How does a nanobody grip a surface that is part acid and part grease? The site considered here, on an HPt domain-containing protein from Desulfatirhabdium butyrativorans, puts aspartates and glutamates beside leucines and a valine, spread over helices and loops. Charged groups give up water reluctantly, while hydrocarbon favors burial, and a binder has to accommodate both.

Target sequence: MDFKTIAGNLGLDEEDIVEVAQLFIQTAPGELEKLAQAQRNMDAKLAAEAAHSIKGSSSTLGLDETAKLAQIVVKQGREKDLEGLKSSLPRLIQELQHTVASLSQQIKDRTG

Starting nanobody: EVQLVESGGGLVQAGGSLRLSCVASGITLKHRLLAWYRQPPGNERDWVATIGRSGTLYADSVKGRFTVSRDNAKNTLYLQMNSLEPEDTATYYCWDFKERIWGQGTLVTVSS

Backbone model:
Amino acid sequence: MDFKTIAGNLGLDEEDIVEVAQLFIQTAPGELEKLAQAQRNMDAKLAAEAAHSIKGSSSTLGLDETAKLAQIVVKQGREKDLEGLKSSLPRLIQELQHTVASLSQQIKDRTG
Amino acid sequence: EVQLVESGGGLVQAGGSLRLSCVASGITLKHRLLAWYRQPPGNERDWVATIGRSGTLYADSVKGRFTVSRDNAKNTLYLQMNSLEPEDTATYYCWDFKERIWGQGTLVTVSS
């Protein structure tokens, strides 16, 4: 979904969407590191904290699938559902990586 | 130096109204991407509303009840909150996407 479509769906200017997307991309490596650490250590609290941040920023861009996966991890982390987290953490990490790559390419195409 | 200062919080009965202000210094708010967040007691900050160059976006939980606006002459961001409910109780923060800064927050308490 391109920035023009996201802007139209959300009712914001395309320039505003690009600014939010740039911030998302810039902060994503830190959140990915926290998710990876949570996965390695089975740290439910860290998982919930990182996922909550991702849910918030994904929601502001209308990134429904990313926000949905993030909410699952938030819930499981708060409930200390370690078995659920074993499957949901890798899914969220993969989805976040894909989303960042997609947004980065769109910014490159827009300016390039 | 860039600063955001929230004010207007207080105790209000359910069903009541309140207007929050966020006065900025060191930046000009015209055309700027800004948001309101809130932090309920014991919980993480949740996104409330965003105002961009010409559009606004709201969280589902506040749509139709809250209105974000900007007075460029006063360099002030507003959040008009109507039909307040006890679940709206939180410390409210304004956020500037470009400088990545928060204000100190203003507490809103909604009693039943």
């Amino acid at each position: 979904m391109d920035f023009k479509t996201i802007a139209g769906n959300l009712g914001l200017d395309e320039e505003d969407i690009v600014e939010v997307a740039q911030l998302f991309i810039q902060t994503a490596p830190g959140e990915l590191e926290k998710l990876a650490q949570a996965q390695r250590n089975m740290d439910a609290k860290l998982a919930a904290e990182a996922a909550h941040s991702i849910k918030g920023s994904s929601s502001t861009l209308g990134l429904d699938e990313t926000a949905k996966l993030a909410q699952i991890v938030v819930k499981q982390g708060r409930e200390k559902d370690l078995e659920g987290l074993k499957s949901s953490l890798p899914r969220l990490i993969q989805e976040l990586q894909h989303t960042v790559a997609s947004l980065s390419q769109q910014i490159k195409d827009r300016t390039g | 130096e860039v600063q955001l200062v929230e004010s207007g919080g207080g105790l209000v009965q359910a069903g009541g109204s309140l207007r929050l202000s966020c006065v900025a210094s060191g930046i000009t708010l015209k055309h700027r991407l800004l948001a309101w967040y809130r932090q309920p007691p014991g919980n993480e900050r949740d996104w409330v509303a965003t105002i961009g160059r010409s559009g606004t976006l709201y969280a589902d939980s506040v749509k139709g009840r809250f209105t974000v606006s900007r007075d460029n002459a006063k360099n002030t961001l507003y959040l008009q909150m109507n039909s307040l409910e006890p679940e709206d109780t939180a410390t409210y923060y304004c956020w500037d996407f470009k400088e990545r800064i928060w204000g100190q927050g203003t507490l809103v308490t909604v009693s039943s």

Residues are numbered sequentially along each chain, without an antibody numbering scheme. All structures here, and all verdicts on whether binding rises, falls or holds, are computed rather than measured. Each candidate is built from and compared with the working design, the best one so far.

Good or bad for binding: L57H, in CDR2?

Prediction: good. The binder's leucine packs against target L10. Histidine keeps that contact, reaches target L12 and T60, and hydrogen-bonds to the backbone of S59. A flat ring with polar nitrogens seems well suited to a spot where hydrocarbon meets an available backbone group. L57H joins the working design.

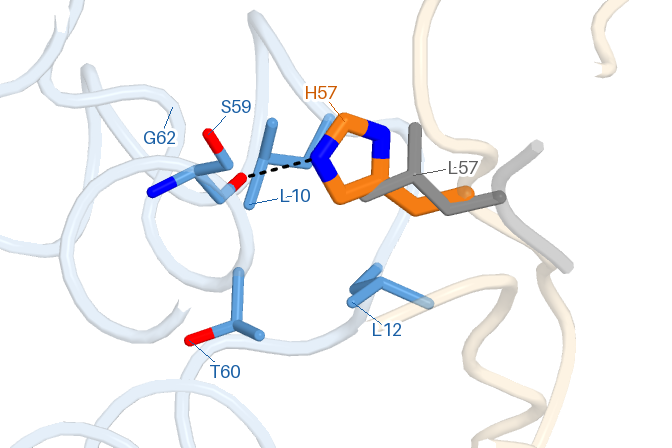
L57H, with the old side chain in gray, the new one in orange, and target L10, L12, S59 and T60 in blue. Only one of the repeated predictions is pictured each time, with dashes for its possible hydrogen bonds; the text goes by what most predictions agree on, which may be fewer bonds.

Will the target be bound less tightly after G55S, also in CDR2?

Prediction: yes, far less tightly. The glycine only grazes target loop residues G11 and L12, and with serine the model cannot place the binder reliably. Perhaps space is short, or CDR2 needs a backbone shape that glycine adopts most easily.

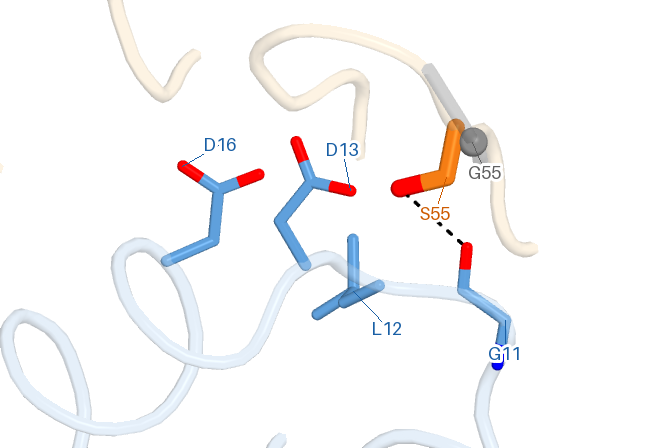
G55S beside target G11, L12, D13 and D16.

Would one expect L33Q, in CDR1, to weaken binding?

Prediction: yes, greatly. The leucine rests against target D16 and E19, while the glutamine variant has no dependable pose. An amide might look a natural partner for acids, but their side chains also contain carbon, which leucine may cover better.

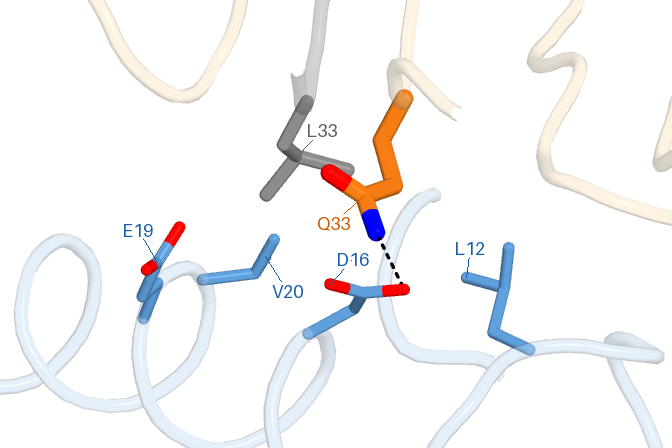
L33Q near target D16, E19 and V20.

Good or bad for binding: F97L, in CDR3?

Prediction: bad. Phenylalanine lies against target V20 and L23, whereas leucine holds only V20. Binder R53 gains packing against target D16, but that apparently cannot make up for covering less of the hydrophobic patch.

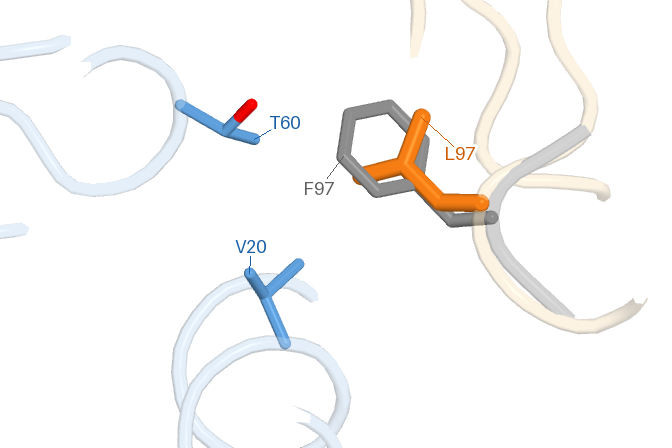
F97L with target V20 and T60, the old binder laid onto the new pose.

Does G55T loosen the hold on the target?

Prediction: yes, by a wide margin. Glycine's light touch on target G11 and L12 again gives way to an uncertain placement. Branched threonine would aggravate either crowding or backbone strain, in line with the serine result.

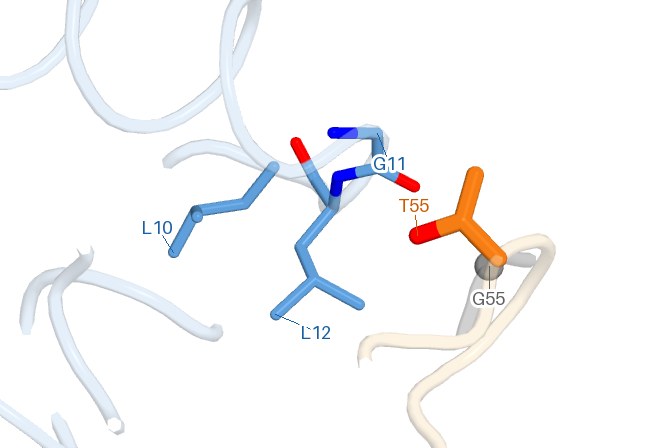
G55T with target L10, G11 and L12, the variant laid onto the earlier design's pose.

Should we anticipate weaker binding from G52S/G55R/F97T?

Prediction: yes, much weaker. Both CDR2 glycines gain side chains, G52 where it skims target L12 and D16, and CDR3 loses its ring over V20 and L23. No convincing pose emerges, and the blame cannot be divided among the replacements.

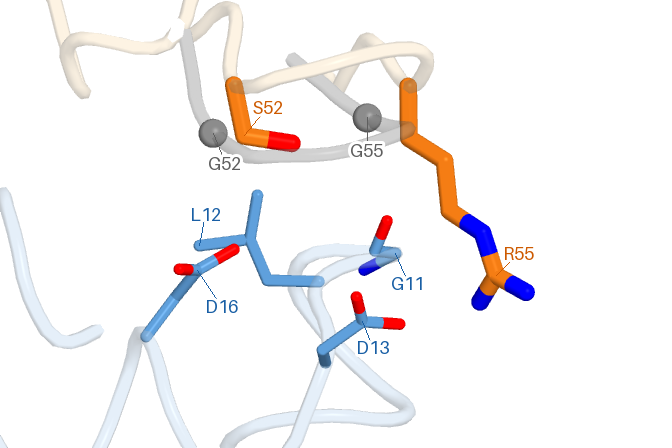
G55R and G52S near target G11, L12, D13 and D16.

Good or bad for binding: R100H, in CDR3?

Prediction: neither. Arginine packs against target L23 and hydrogen-bonds to Q26, while histidine merely brushes Q26. Those contacts seem to add little overall, but without a clear gain the working design keeps arginine.

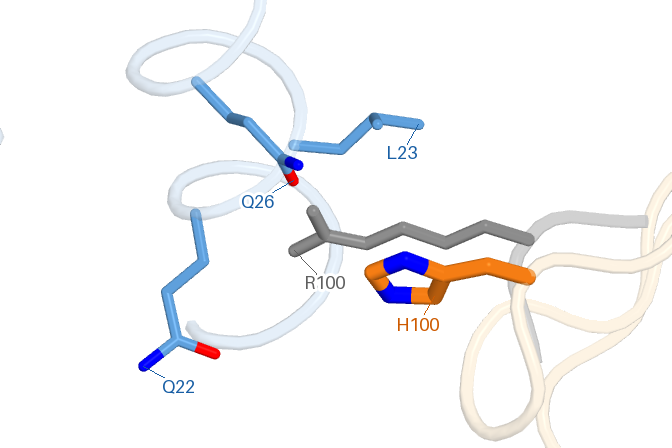
R100H beside target Q22, L23 and Q26.

Will the target be held less tightly after L33F/S54M/T56I?

Prediction: yes, far less tightly. In the binder, L33 packs on target D16 and E19, S54 hydrogen-bonds to D13, and T56 grazes L10 through L12. All become bulkier, and methionine lacks serine's hydroxyl. With no reliable pose and no replacement isolated, crowding and a lost hydrogen bond remain only possibilities.

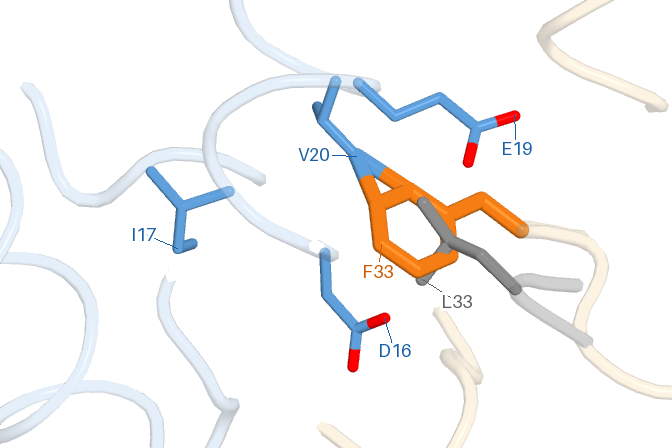
L33F near target D16, I17, E19 and V20.

Would one expect the F97V variant to bind less well?

Prediction: yes, weaker binding is expected. Where the ring packs against target V20 and L23, valine only just reaches E19 and L23. Binder L33 also loses its packing on E19. As with leucine, being hydrophobic appears insufficient without a ring's breadth.

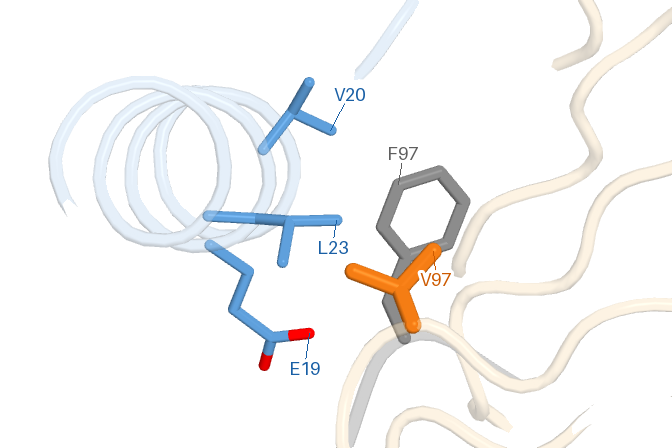
F97V with target E19, V20 and L23.

Good or bad for binding: G52N, in CDR2?

Prediction: bad. The glycine sits lightly against target L12 and D16, and asparagine leaves the binder's position in doubt. As at position 55, slight contact need not mean spare room, although an effect on loop shape could also explain the result.

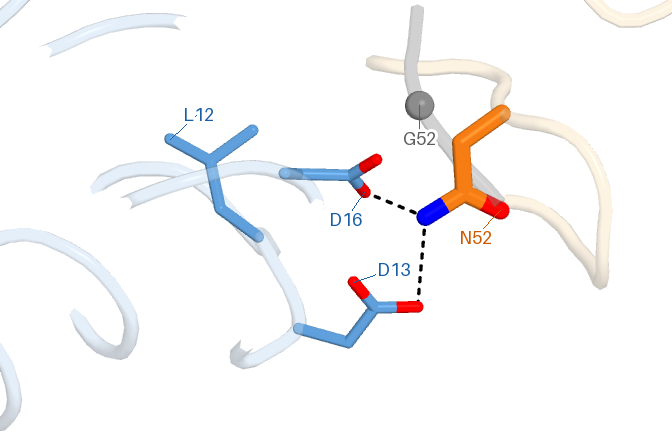
G52N beside target L12, D13 and D16.

Does the grip weaken after L33Y/R53G/F97D?

Prediction: yes, sharply. Binder R53, in CDR2, packs on target D13, forms salt bridges with E15 and D16, and hydrogen-bonds to D16 through the backbone. This candidate deletes that positive side chain, enlarges residue 33 and puts an acid where a ring covers target V20 and L23. Any of these could account for the lack of a credible pose.

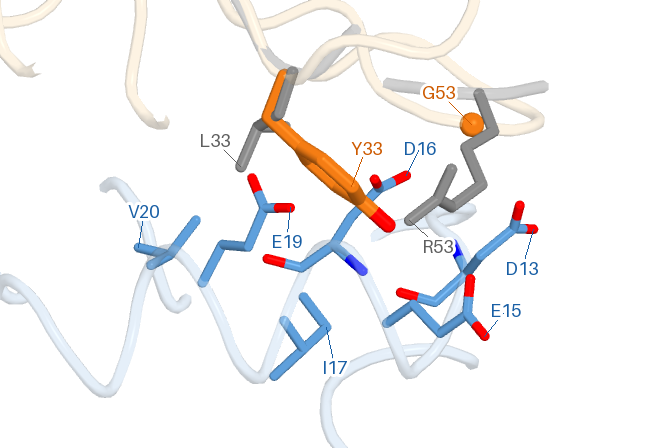
L33Y and R53G with target D13, E15, D16 and E19, the variant laid onto the earlier design's pose.

Should we anticipate weaker binding from S54T, in CDR2?

Prediction: no, comparable binding. Both side chains carry a hydroxyl, and both residues hydrogen-bond to target D13. The extra methyl seems tolerated but brings no clear benefit, so serine stays.

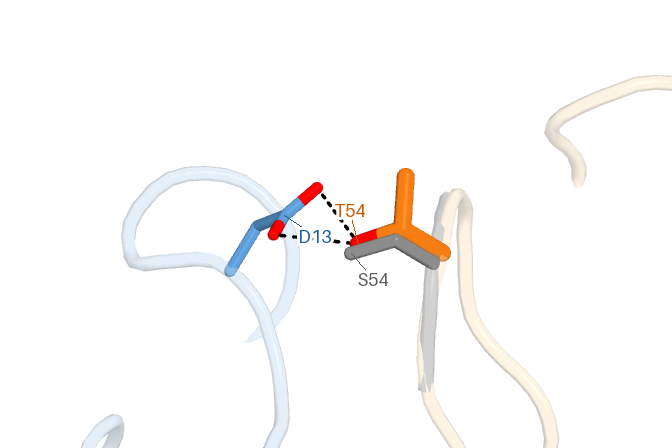
S54T beside target D13.

Good or bad for binding: G52N/F97H/R100Y?

Prediction: very bad. The replacements affect the binder's glycine beside target L12 and D16, its ring on V20 and L23, and its arginine at L23 and Q26. No trustworthy pose results. G52N is unfavorable alone, and the CDR3 pair may add to the damage, but their separate effects are unknown.

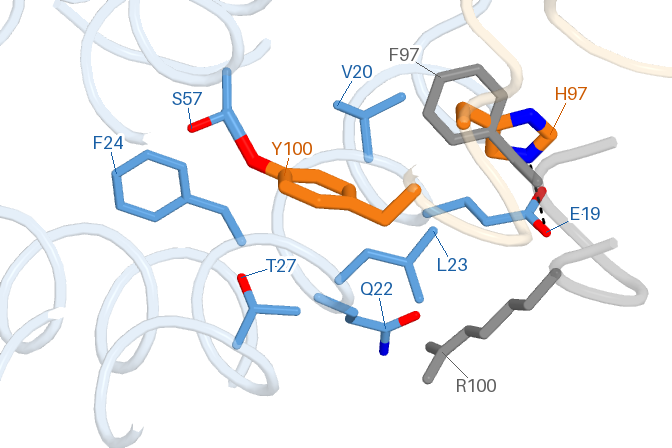
F97H and R100Y near target V20, Q22, L23 and F24.

Will the target be bound less tightly after K30S/H31G/H57L?

Prediction: yes, less tightly. Binder positions 30 and 31, in CDR1, make no lasting target contact before or after. Leucine at 57 keeps target L10 and T60 but loses L12 and the hydrogen bond to the S59 backbone, while binder R53 gains packing on D16. The first candidate makes this reversal the likely cause, though the CDR1 changes may contribute.

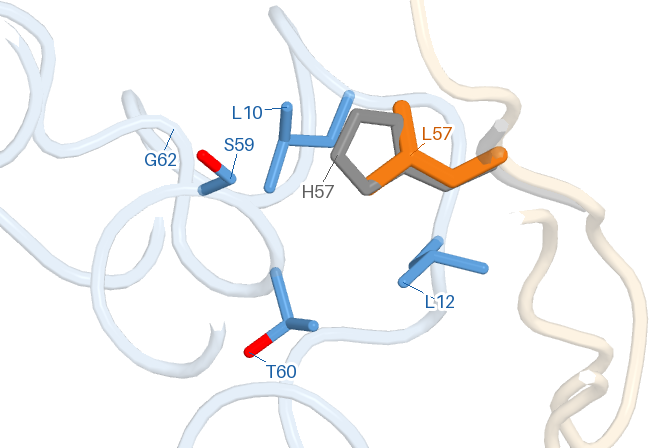
H57L with target L10, L12, S59 and T60.

Would one expect the F97Y variant to bind less well?

Prediction: no, far better binding is expected. Tyrosine packs against target V20 and L23 just as phenylalanine does, preserving the broad ring that leucine and valine lack. The contacts do not explain the large gain: the hydroxyl has no identified partner, and a salt bridge between binder framework residue E44 and target R78 disappears. F97Y is carried forward.

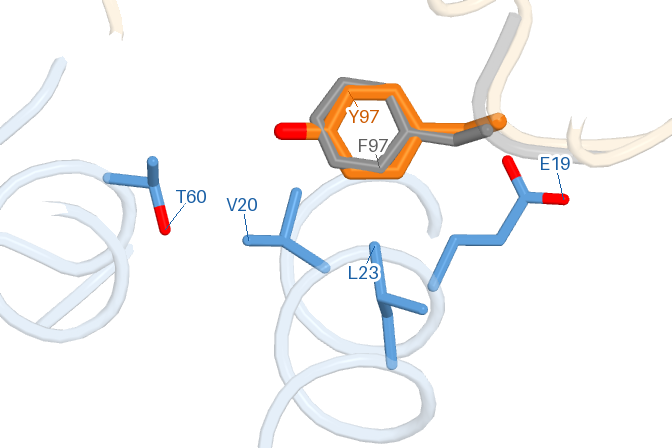
F97Y with target E19, V20, L23 and T60.

Good or bad for binding: H31R/Y58S/R100Q?

Prediction: good. Binder positions 31 in CDR1 and 58 in CDR2 have no steady target contact in either form. Glutamine at 100 retains arginine's hydrogen bond to target Q26, using a neutral amide. Elsewhere, binder L33 gains packing on target V20, and R53 on E15 and D16. That suggests a snugger fit, though no single replacement can be credited. All three are kept.

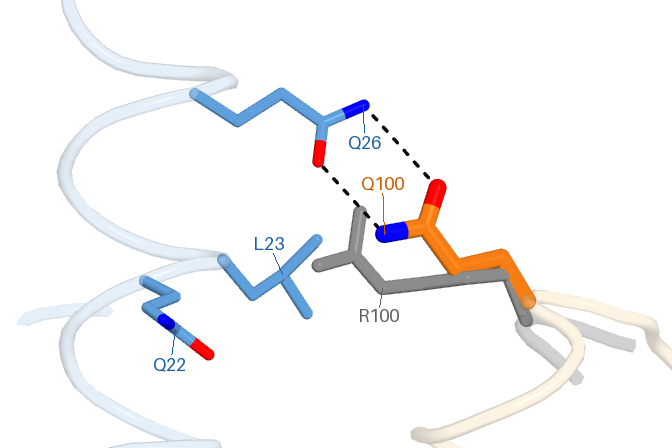
R100Q beside target Q22, L23 and Q26.

The best design overall is therefore H31R/L57H/Y58S/F97Y/R100Q. It is predicted to bind far better than the starting nanobody, with moderate confidence in the modelled interface.

Final nanobody: EVQLVESGGGLVQAGGSLRLSCVASGITLKRRLLAWYRQPPGNERDWVATIGRSGTHSADSVKGRFTVSRDNAKNTLYLQMNSLEPEDTATYYCWDYKEQIWGQGTLVTVSS

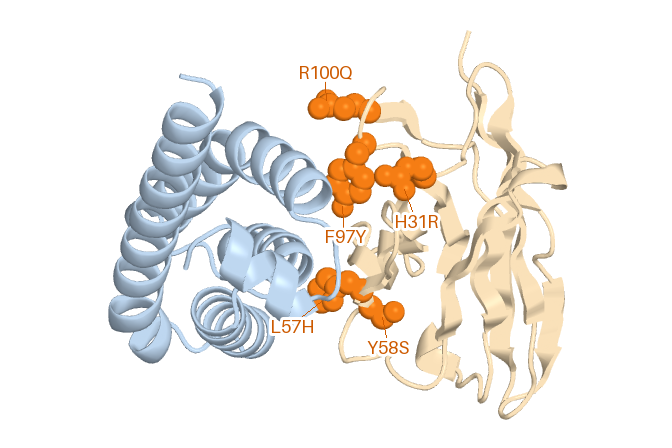
The final complex, with the target in pale blue, the binder in pale orange and side chains that differ from the start as orange spheres.

So what does this target want? The predictions favor a broad aromatic ring at binder position 97, with tyrosine the best tried, over target V20 and L23. They favor histidine at 57, which combines packing with a hydrogen bond to the target's S59 backbone, and leucine over glutamine at 33, against D16, E19 and V20.

Along the target's acidic stretch, the favored models keep binder R53 paired with E15 and D16, although it is never replaced alone, and serine or threonine at 54 bonded to D13. Position 100 looks more forgiving, with arginine, histidine and glutamine all appearing in competitive designs. Binder W47 on target S59 and T60, W95 on L23, and D46 bonded to H52 complete the final interface, but go untested, as does binder E44, which sits near the like charge of target E49.

The predictions argue against smaller aliphatic side chains at 97 and against replacing the glycines at 52 and, especially, 55, however little those residues seem to touch.